Client: I have a 73-residue minibinder designed against the bacterial protein GumM.

The target sequence is: MNTKKTIPIAGFPVVKTTASVLARYLQHAMWVNKKITLFFANTNFIVRCNHLLEKMRNASVTIVNDGVGMDIAAFLFGREAFKENLNGTDFIPHLLCGTGAPKRVFMLGGRPEILDKAVAHVGGPLKQIVVGSCDGYRGLQEQRDGLVALINRSQAEVVLVALGNPMQEEWILVNRQALNAKVVVGVGALFDFWGGYKPRAPHLVQRLRLEWLYRLCLEPRRLLRRYTFDILTFLLLCRKKSGS

The starting binder is: DIEELKKLSEREKGAFLVLYVHNRFFGDEEGTKELASYFSGEKRAVELFEKLKNDDSEELKELLREIARRLFQ

In silico complex, binder last:
């Protein structure tokens, strides 16, 4: 019901909305037993999940914007602006804690030690009911074909998947129909954040911001030959799609 | 001063675009000043950026979009 307005980013239909509207939409869907898949689109998502674009045009898939790169692309290539930054770090707690009874949450992904800490965060500070968890390494491999059944037996209302781009999106799209959970979300590095992962990269993230901007201006042809930076790949994909 | 922007070289237009986008979307004056130091060879672009950094006119936005399209040609 939030499909009235999207901003196409590299062909992805990214919903133009607010956290409050999105949370109400998802909570309503759970009340009426409607299955929703939620993805947070940042620059890495756009670059790494491009091959999944057609599968994501499904009405049950909602894609929202995450980060300034999406705002830049909307400004430069879409002539529109997103209303809010809908990053998962802020949005998921808002969704879970916003109204009603504690949600039944299943958590898939992360390293075992980080997952344990993320589970404690969701069950403790966020006051939700963690009905099960499975790490993204050995746990995922050992469960294989049994994982969907495990999740369904847990009666999870919300499944948080933290396997990274594109693995989390691939796993979700393959298994979505078989999952009973009403809300399934690809959350990327959220478990690392909850698990107390120290962002080693504040300097690196800032340098990458400056580096890609600097290189964009000095040698555009050379940047195209060195198409290994996610932000440059993102902008190139956005430019190609805006031209069609 | 939008007319002066149109007269810049392609390299200078690129420097202007980078500074404008960084200032608009990162909102970090310290980071924007640091970035401007990398463009010390494009003094006209830096000077025009300082004059136009808060300009939100549709004319400027369309010019910025044209510059971006050329950079990703």
């Amino acid at each position: 019901m939030n499909t009235k307005k999207t901003i196409p980013i590299a062909g992805f239909p990214v919903v133009k909305t607010t956290a409050s509207v999105l949370a109400r939409y998802l909570q309503h869907a759970m009340w009426v037993n409607k299955k929703i898949t939620l993805f947070f689109a940042n620059t890495n998502f756009i670059v790494r999940c491009n091959h999944l674009l057609e599968k994501m045009r499904n009405a049950s898939v909602t894609i929202v914007n995450d980060g300034v790169g999406m705002d830049i692309a909307a400004f430069l290539f879409g002539r529109e602006a997103f209303k809010e930054n809908l990053n998962g770090t802020d949005f998921i707690p808002h969704l879970l804690c916003g109204t009603g009874a504690p949600k039944r949450v299943f958590m898939l992904g992360g390293r075992p030690e980080i997952l344990d800490k993320a589970v404690a965060h969701v069950g403790g500070p966020l006051k939700q009911i963690v009905v099960g968890s499975c790490d993204g390494y050995r746990g995922l491999q050992e469960q294989r074909d049994g994982l969907v059944a495990l999740i369904n037996r847990s009666q999870a209302e919300v499944v948080l998947v933290a396997l990274g781009n594109p693995m989390q999106e691939e796993w979700i799209l393959v298994n979505r129909q078989a999952l009973n959970a009403k809300v399934v979300v690809g959350v990327g590095a959220l478990f690392d954040f909850w698990g107390g992962y120290k962002p080693r990269a504040p300097h690196l993230v800032q340098r990458l911001r400056l580096e890609w901007l600097y290189r964009l201006c000095l040698e555009p042809r050379r940047l195209l030959r060195r198409y290994t930076f996610d932000i440059l790949t993102f902008l190139l994909l956005c430019r190609k799609k805006s031209g069609s | 001063d939008i007319e002066e922007l149109k007269k810049l070289s392609e390299r200078e237009k690129g420097a202007f675009l980078v500074l404008y986008v960084h200032n608009r979307f990162f909102g970090d004056e310290e980071g924007t000043k640091e970035l401007a130091s990398y463009f010390s060879g494009e003094k006209r672009a830096v000077e025009l950026f300082e004059k136009l950094k808060n300009d939100d006119s549709e004319e400027l936005k369309e010019l910025l979009r044209e510059i971006a399209r050329r950079l990703f040609q």

How does it sit on the target?

Consultant: It lies across a largely hydrophobic, helical surface. From binder helix 2, V21, F25 and F26 cover the area around target I72, while V18 and H22 meet target L213. Binder Y38 and F39 rest against target Y214. From helix 5, binder L64 and A68 meet target F75 and L76, and binder F72 reaches target L216, L235 and L236. All structures and binding effects here are computed, and only experiments could confirm them.

Client: The first trial is E47K. Binder E47, in helix 4, has no stable contact with the target. What happens?

Consultant: Predicted affinity is higher, so E47K is carried forward. The lysine makes no lasting contact either, and binder F26 and F39 lose touch with target R209 and C217, respectively. The contacts do not explain the gain.

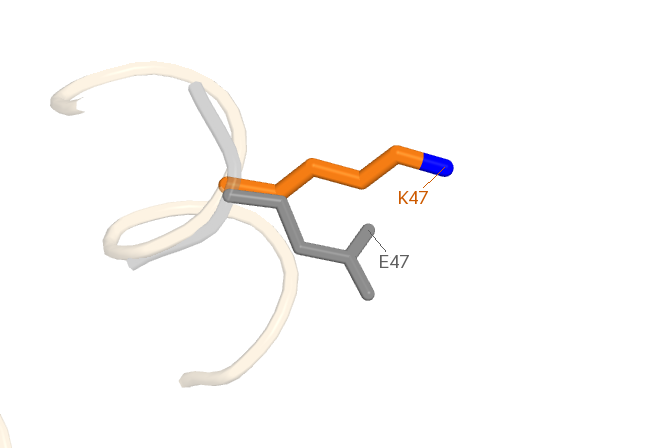
Close-up of E47K, with the old side chain gray and the new one orange; target residues, blue in these close-ups, are too distant to appear here. Dashes in these pictures mark polar contacts in a single prediction; a bond that most other predictions lack is treated as absent in the text.

Client: Binder Y38, in helix 3, lies against target Y214 and shares a backbone hydrogen bond with it. What about Y38N?

Consultant: The mutation is predicted to be neutral and is not kept. Asparagine has no regular target partner, and binder F26 leaves target I72. The tyrosine's contacts apparently contribute little overall.

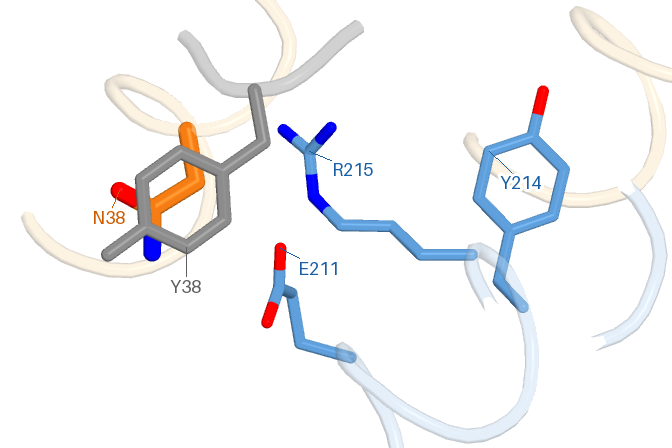
Y38N, shown with target E211, Y214 and R215.

Client: How does G14A fare? Binder G14, in helix 2, only grazes target C217.

Consultant: It ranks about the same as the best design so far, so glycine stays. Alanine grazes the same cysteine, suggesting that a methyl group fits but adds nothing useful.

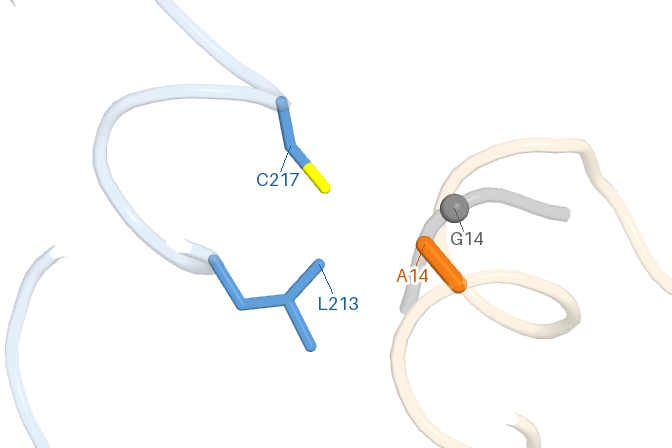
G14A beside target L213 and C217.

Client: Binder F26, in helix 2, now contacts target V68, I72, Q206 and L210. What does F26S do?

Consultant: It underperforms in silico. Serine holds none of those contacts, probably because it is too small and polar to replace a ring spanning mostly nonpolar side chains.

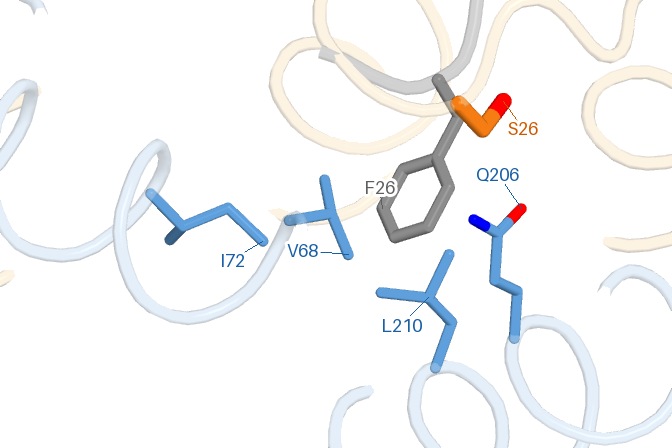
F26S with target V68, I72, Q206 and L210.

Client: And R11W? Binder R11, in helix 2, leans on target L218.

Consultant: That is disfavored by the calculation. Tryptophan finds no stable contact, the binder shifts, and its F26 and Y38 come away from target I72 and Y214, respectively. A bulky, rigid ring may not fit where arginine's flexible chain can lie along the leucine.

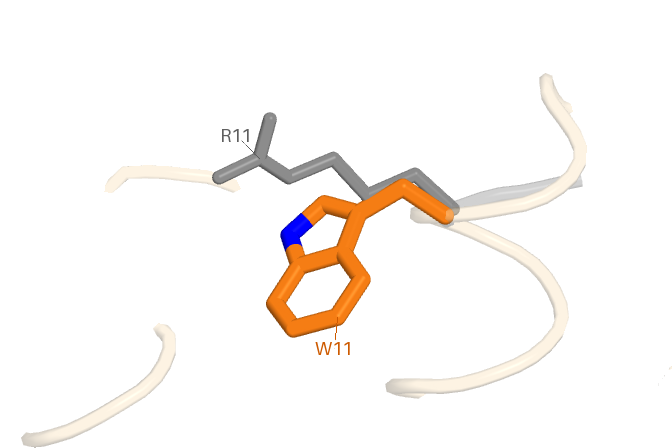
R11W, with the old binder overlaid on the new pose and no target residue near enough to draw.

Client: Back at binder F26, which meets target V68, I72, Q206 and L210, what about F26V?

Consultant: Predicted affinity is lower. Valine keeps only the contact with target V68. Taken with the serine result, this suggests that hydrophobicity alone is insufficient and that the position needs phenylalanine's reach.

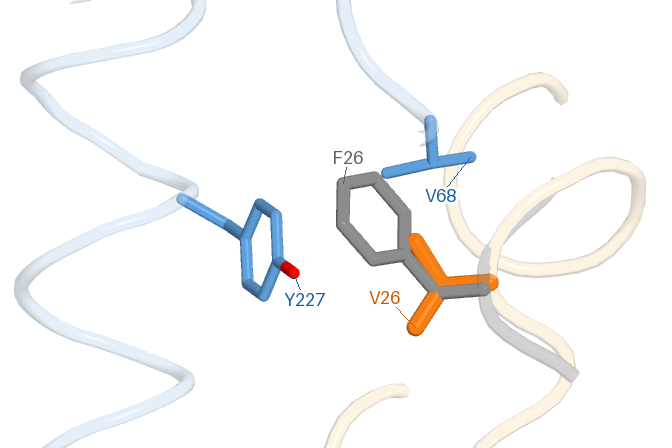
F26V with target V68 and Y227, the old binder overlaid on the new pose.

Client: Binder L64, in helix 5, sits against target F75. How does L64K compare?

Consultant: It ranks far worse. The binder can no longer be placed reliably, so there are no new contacts to interpret. A plausible cause is the cost of putting a charge where leucine provides nonpolar packing.

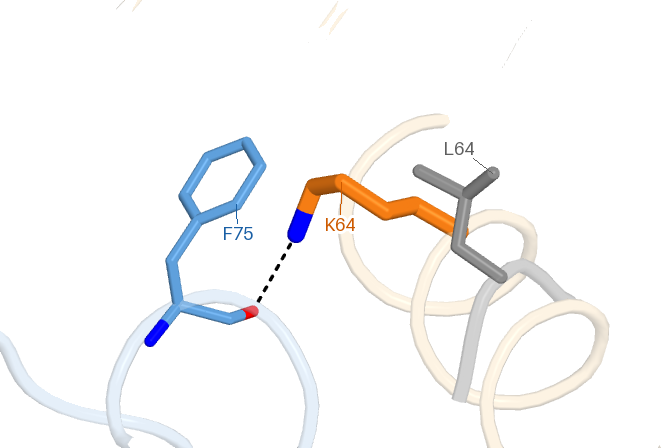
L64K next to target F75.

Client: D28T changes a binder loop residue that brushes target H203. What is the result?

Consultant: The mutation is predicted to be deleterious. Threonine has no persistent target contact, but losing so faint a touch explains little. Aspartate's charge or its influence on the loop's shape may matter.

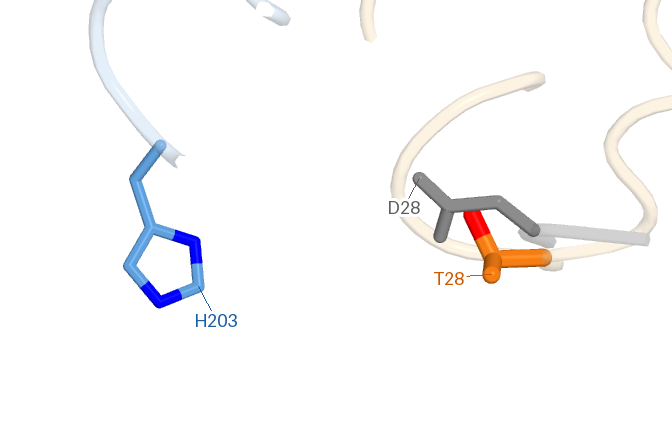
D28T near target H203.

Client: Binder E42, also in a loop, just reaches target L218. What about E42R?

Consultant: It underperforms the best design so far in silico. Arginine makes the same marginal contact, so the interface offers no clear reason why this charge reversal costs anything.

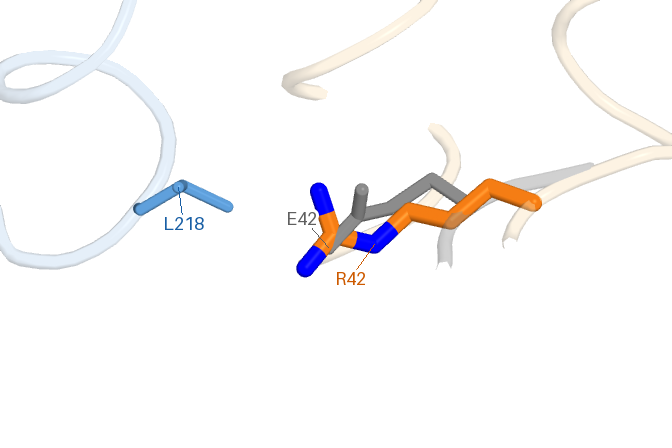
E42R alongside target L218.

Client: What does R69E do? Binder R69, in helix 5, lightly touches target R239.

Consultant: It ranks worse. Glutamate gains a backbone hydrogen bond with target R239, and an acid near arginine looks attractive on paper, so the contacts leave the loss unexplained.

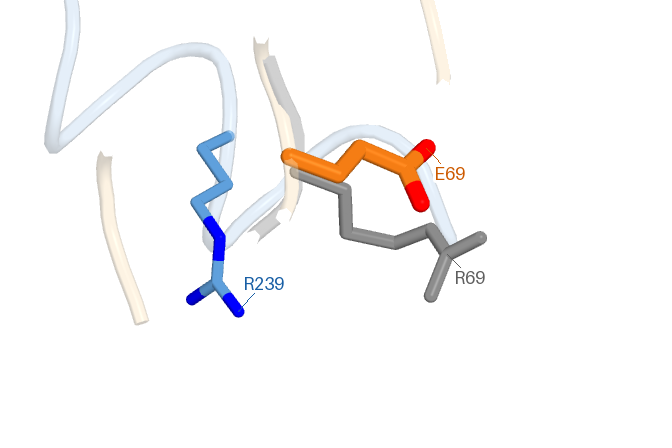
R69E with target R239.

Client: Nearby, binder L71 skims target L216. How does L71I do?

Consultant: Predicted affinity is essentially unchanged, and leucine stays. Isoleucine settles against target C217, so either hydrophobic shape seems acceptable here.

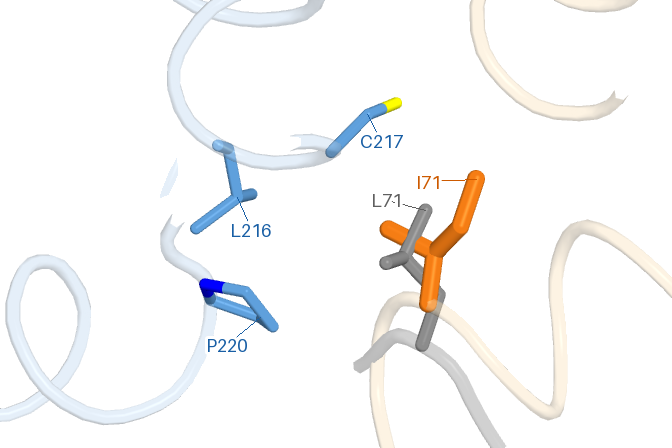
L71I among target L216, C217 and P220.

Client: Binder F72, in helix 5, nestles among target W212, L216, L232, L235 and L236. What about F72Y?

Consultant: The calculation disfavors it. The binder moves, and tyrosine only brushes target L216 and C217. The added hydroxyl is probably hard to accommodate in this oily pocket, where it would give up hydrogen bonds to water.

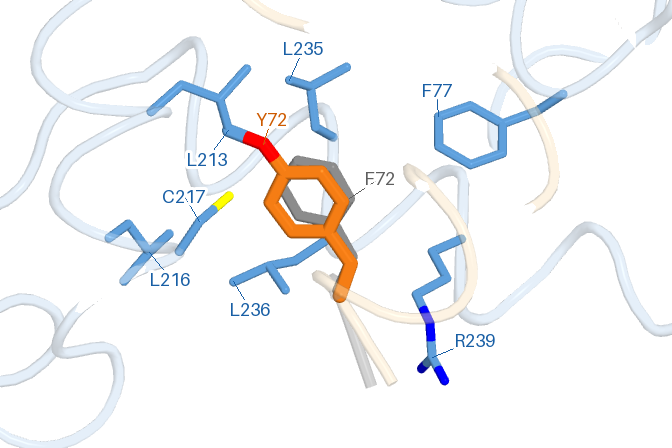
F72Y with target residues including L216, C217, L235 and L236.

Client: Binder L17, in helix 2, makes only slight contact with target L76. What happens with L17A?

Consultant: Predicted affinity is far lower, and no dependable binding arrangement emerges. The slight target contact hardly accounts for that. Leucine may instead support the binder's own helix packing, which holds the interface in shape.

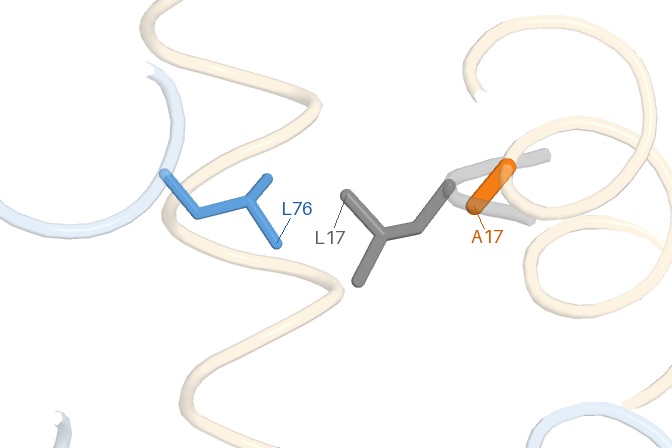
L17A beside target L76.

Client: Y38R returns to binder Y38, with its packing and backbone hydrogen bond to target Y214. How does it compare?

Consultant: It outperforms the best design so far by a wide margin in silico, so E47K+Y38R is carried forward. Arginine still lies against target Y214 and adds a salt bridge to target E211. Elsewhere, binder Y20 gains contact with target F75, and binder H22 gains a hydrogen bond to target R209 and packing with target L213. Since asparagine is neutral here, the benefit likely comes from arginine's length and charge rather than from removing tyrosine.

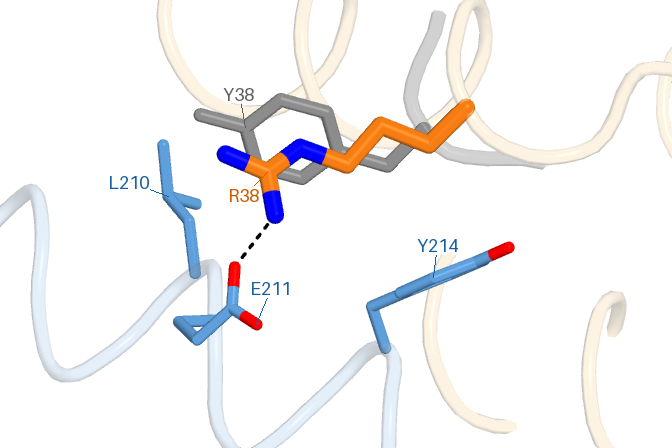
Y38R with target L210, E211 and Y214.

Client: Binder H22, in helix 2, now hydrogen-bonds to target R209 and fits against target R209, L210 and L213. What does H22V do?

Consultant: It is predicted to be strongly deleterious. Valine merely grazes target L213. Binder D28 loses the salt bridge it makes to target R209 in the best design so far, binder E34 leaves target L210, and binder L35 trades target L213 for L210. Valine seems unable to sustain this network of polar and nonpolar contacts.

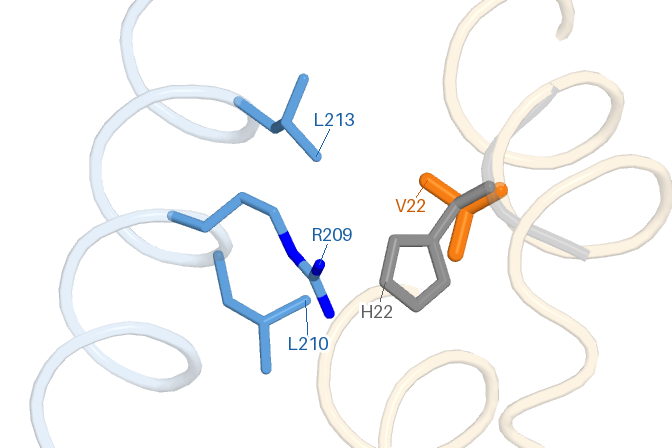
H22V facing target R209, L210 and L213.

Client: And H22F, replacing that same histidine against target R209, L210 and L213?

Consultant: It also ranks far worse. Phenylalanine keeps contact with both leucines, but the hydrogen bond is gone, as is the salt bridge from binder D28 to target R209. Binder F26 and L35 lose some packing too. Both replacements suggest that histidine's hydrogen bonding matters, beyond simply filling the space.

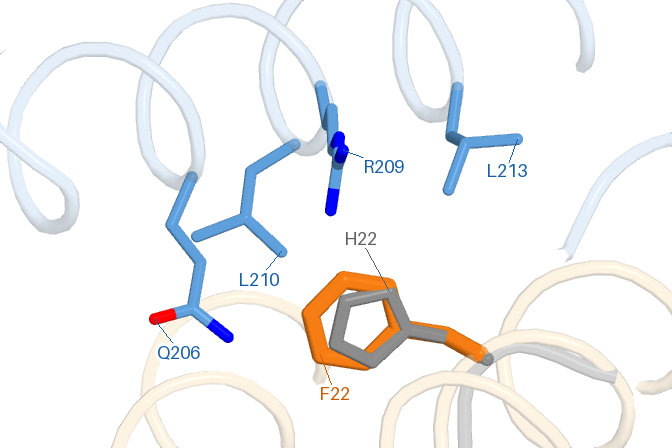
H22F with target Q206, R209, L210 and L213.

Client: Binder R24, in helix 2, rests on target F75. What about R24I?

Consultant: Predicted affinity is much lower. Isoleucine makes no lasting target contact, and binder Y20 and L64 also lose target F75, although binder R38 gains a backbone hydrogen bond with target Y214. The long side chain of binder R24 probably helps enclose target F75 in a way that short, branched isoleucine cannot.

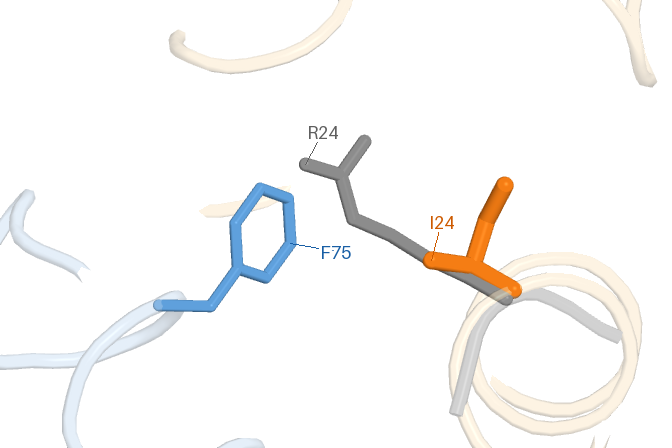
R24I next to target F75.

Client: Binder G31, in helix 3, sits just within reach of target Q206 and L210. How does G31V fare?

Consultant: It is strongly disfavored by the calculation. Valine gains no stable contact, binder H22 loses its hydrogen bond to target R209 and its contact with target L210, and the salt bridge from binder D28 breaks. Glycine's lack of a side chain may be what lets the surfaces approach closely.

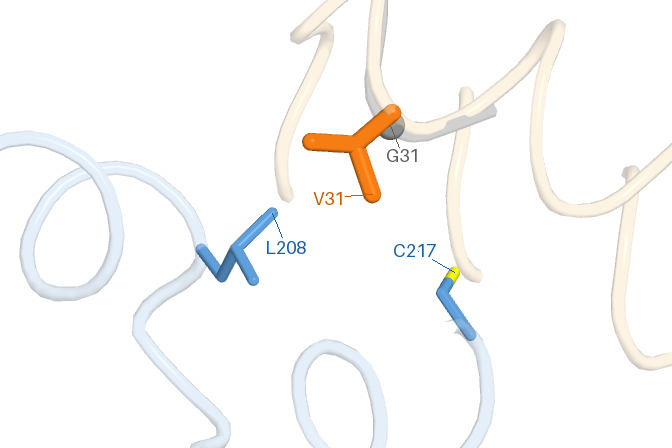
G31V with target L208 and C217, the old binder overlaid on the new pose.

Client: Which design is best overall?

Consultant: E47K+Y38R, which ranks far better than the start and has a confidently predicted interface. Its sequence is: DIEELKKLSEREKGAFLVLYVHNRFFGDEEGTKELASRFSGEKRAVKLFEKLKNDDSEELKELLREIARRLFQ

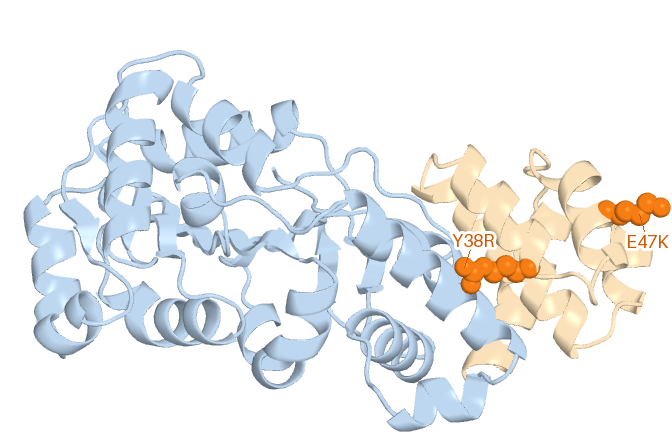
The final complex, with the target pale blue, the binder pale orange and the E47K and Y38R side chains as orange spheres.

Client: So what does this target want from a binder?

Consultant: The predictions favor broad hydrophobic coverage with a few well-placed polar partners. On the binder, that means phenylalanine at 26 for target V68 and I72, phenylalanine at 72 for the target's leucine-rich pocket, and L64 and R24 around target F75. The favored polar partners are arginine at binder position 38 for target E211, and binder H22 and D28 for target R209. Glycine is preferred at binder position 31, as are binder R11, L17, E42, K47 and R69, though direct contacts explain these less well.

The predictions argue against shrinking binder F26 or L17, adding a hydroxyl at 72 or a charge at 64, putting a nonpolar residue at 22 or a short, branched one at 24, and adding bulk at 11 or 31. Binder positions 14 and 71 tolerate the conservative mutations tried, but a faint target contact is no guarantee that a residue is free to change.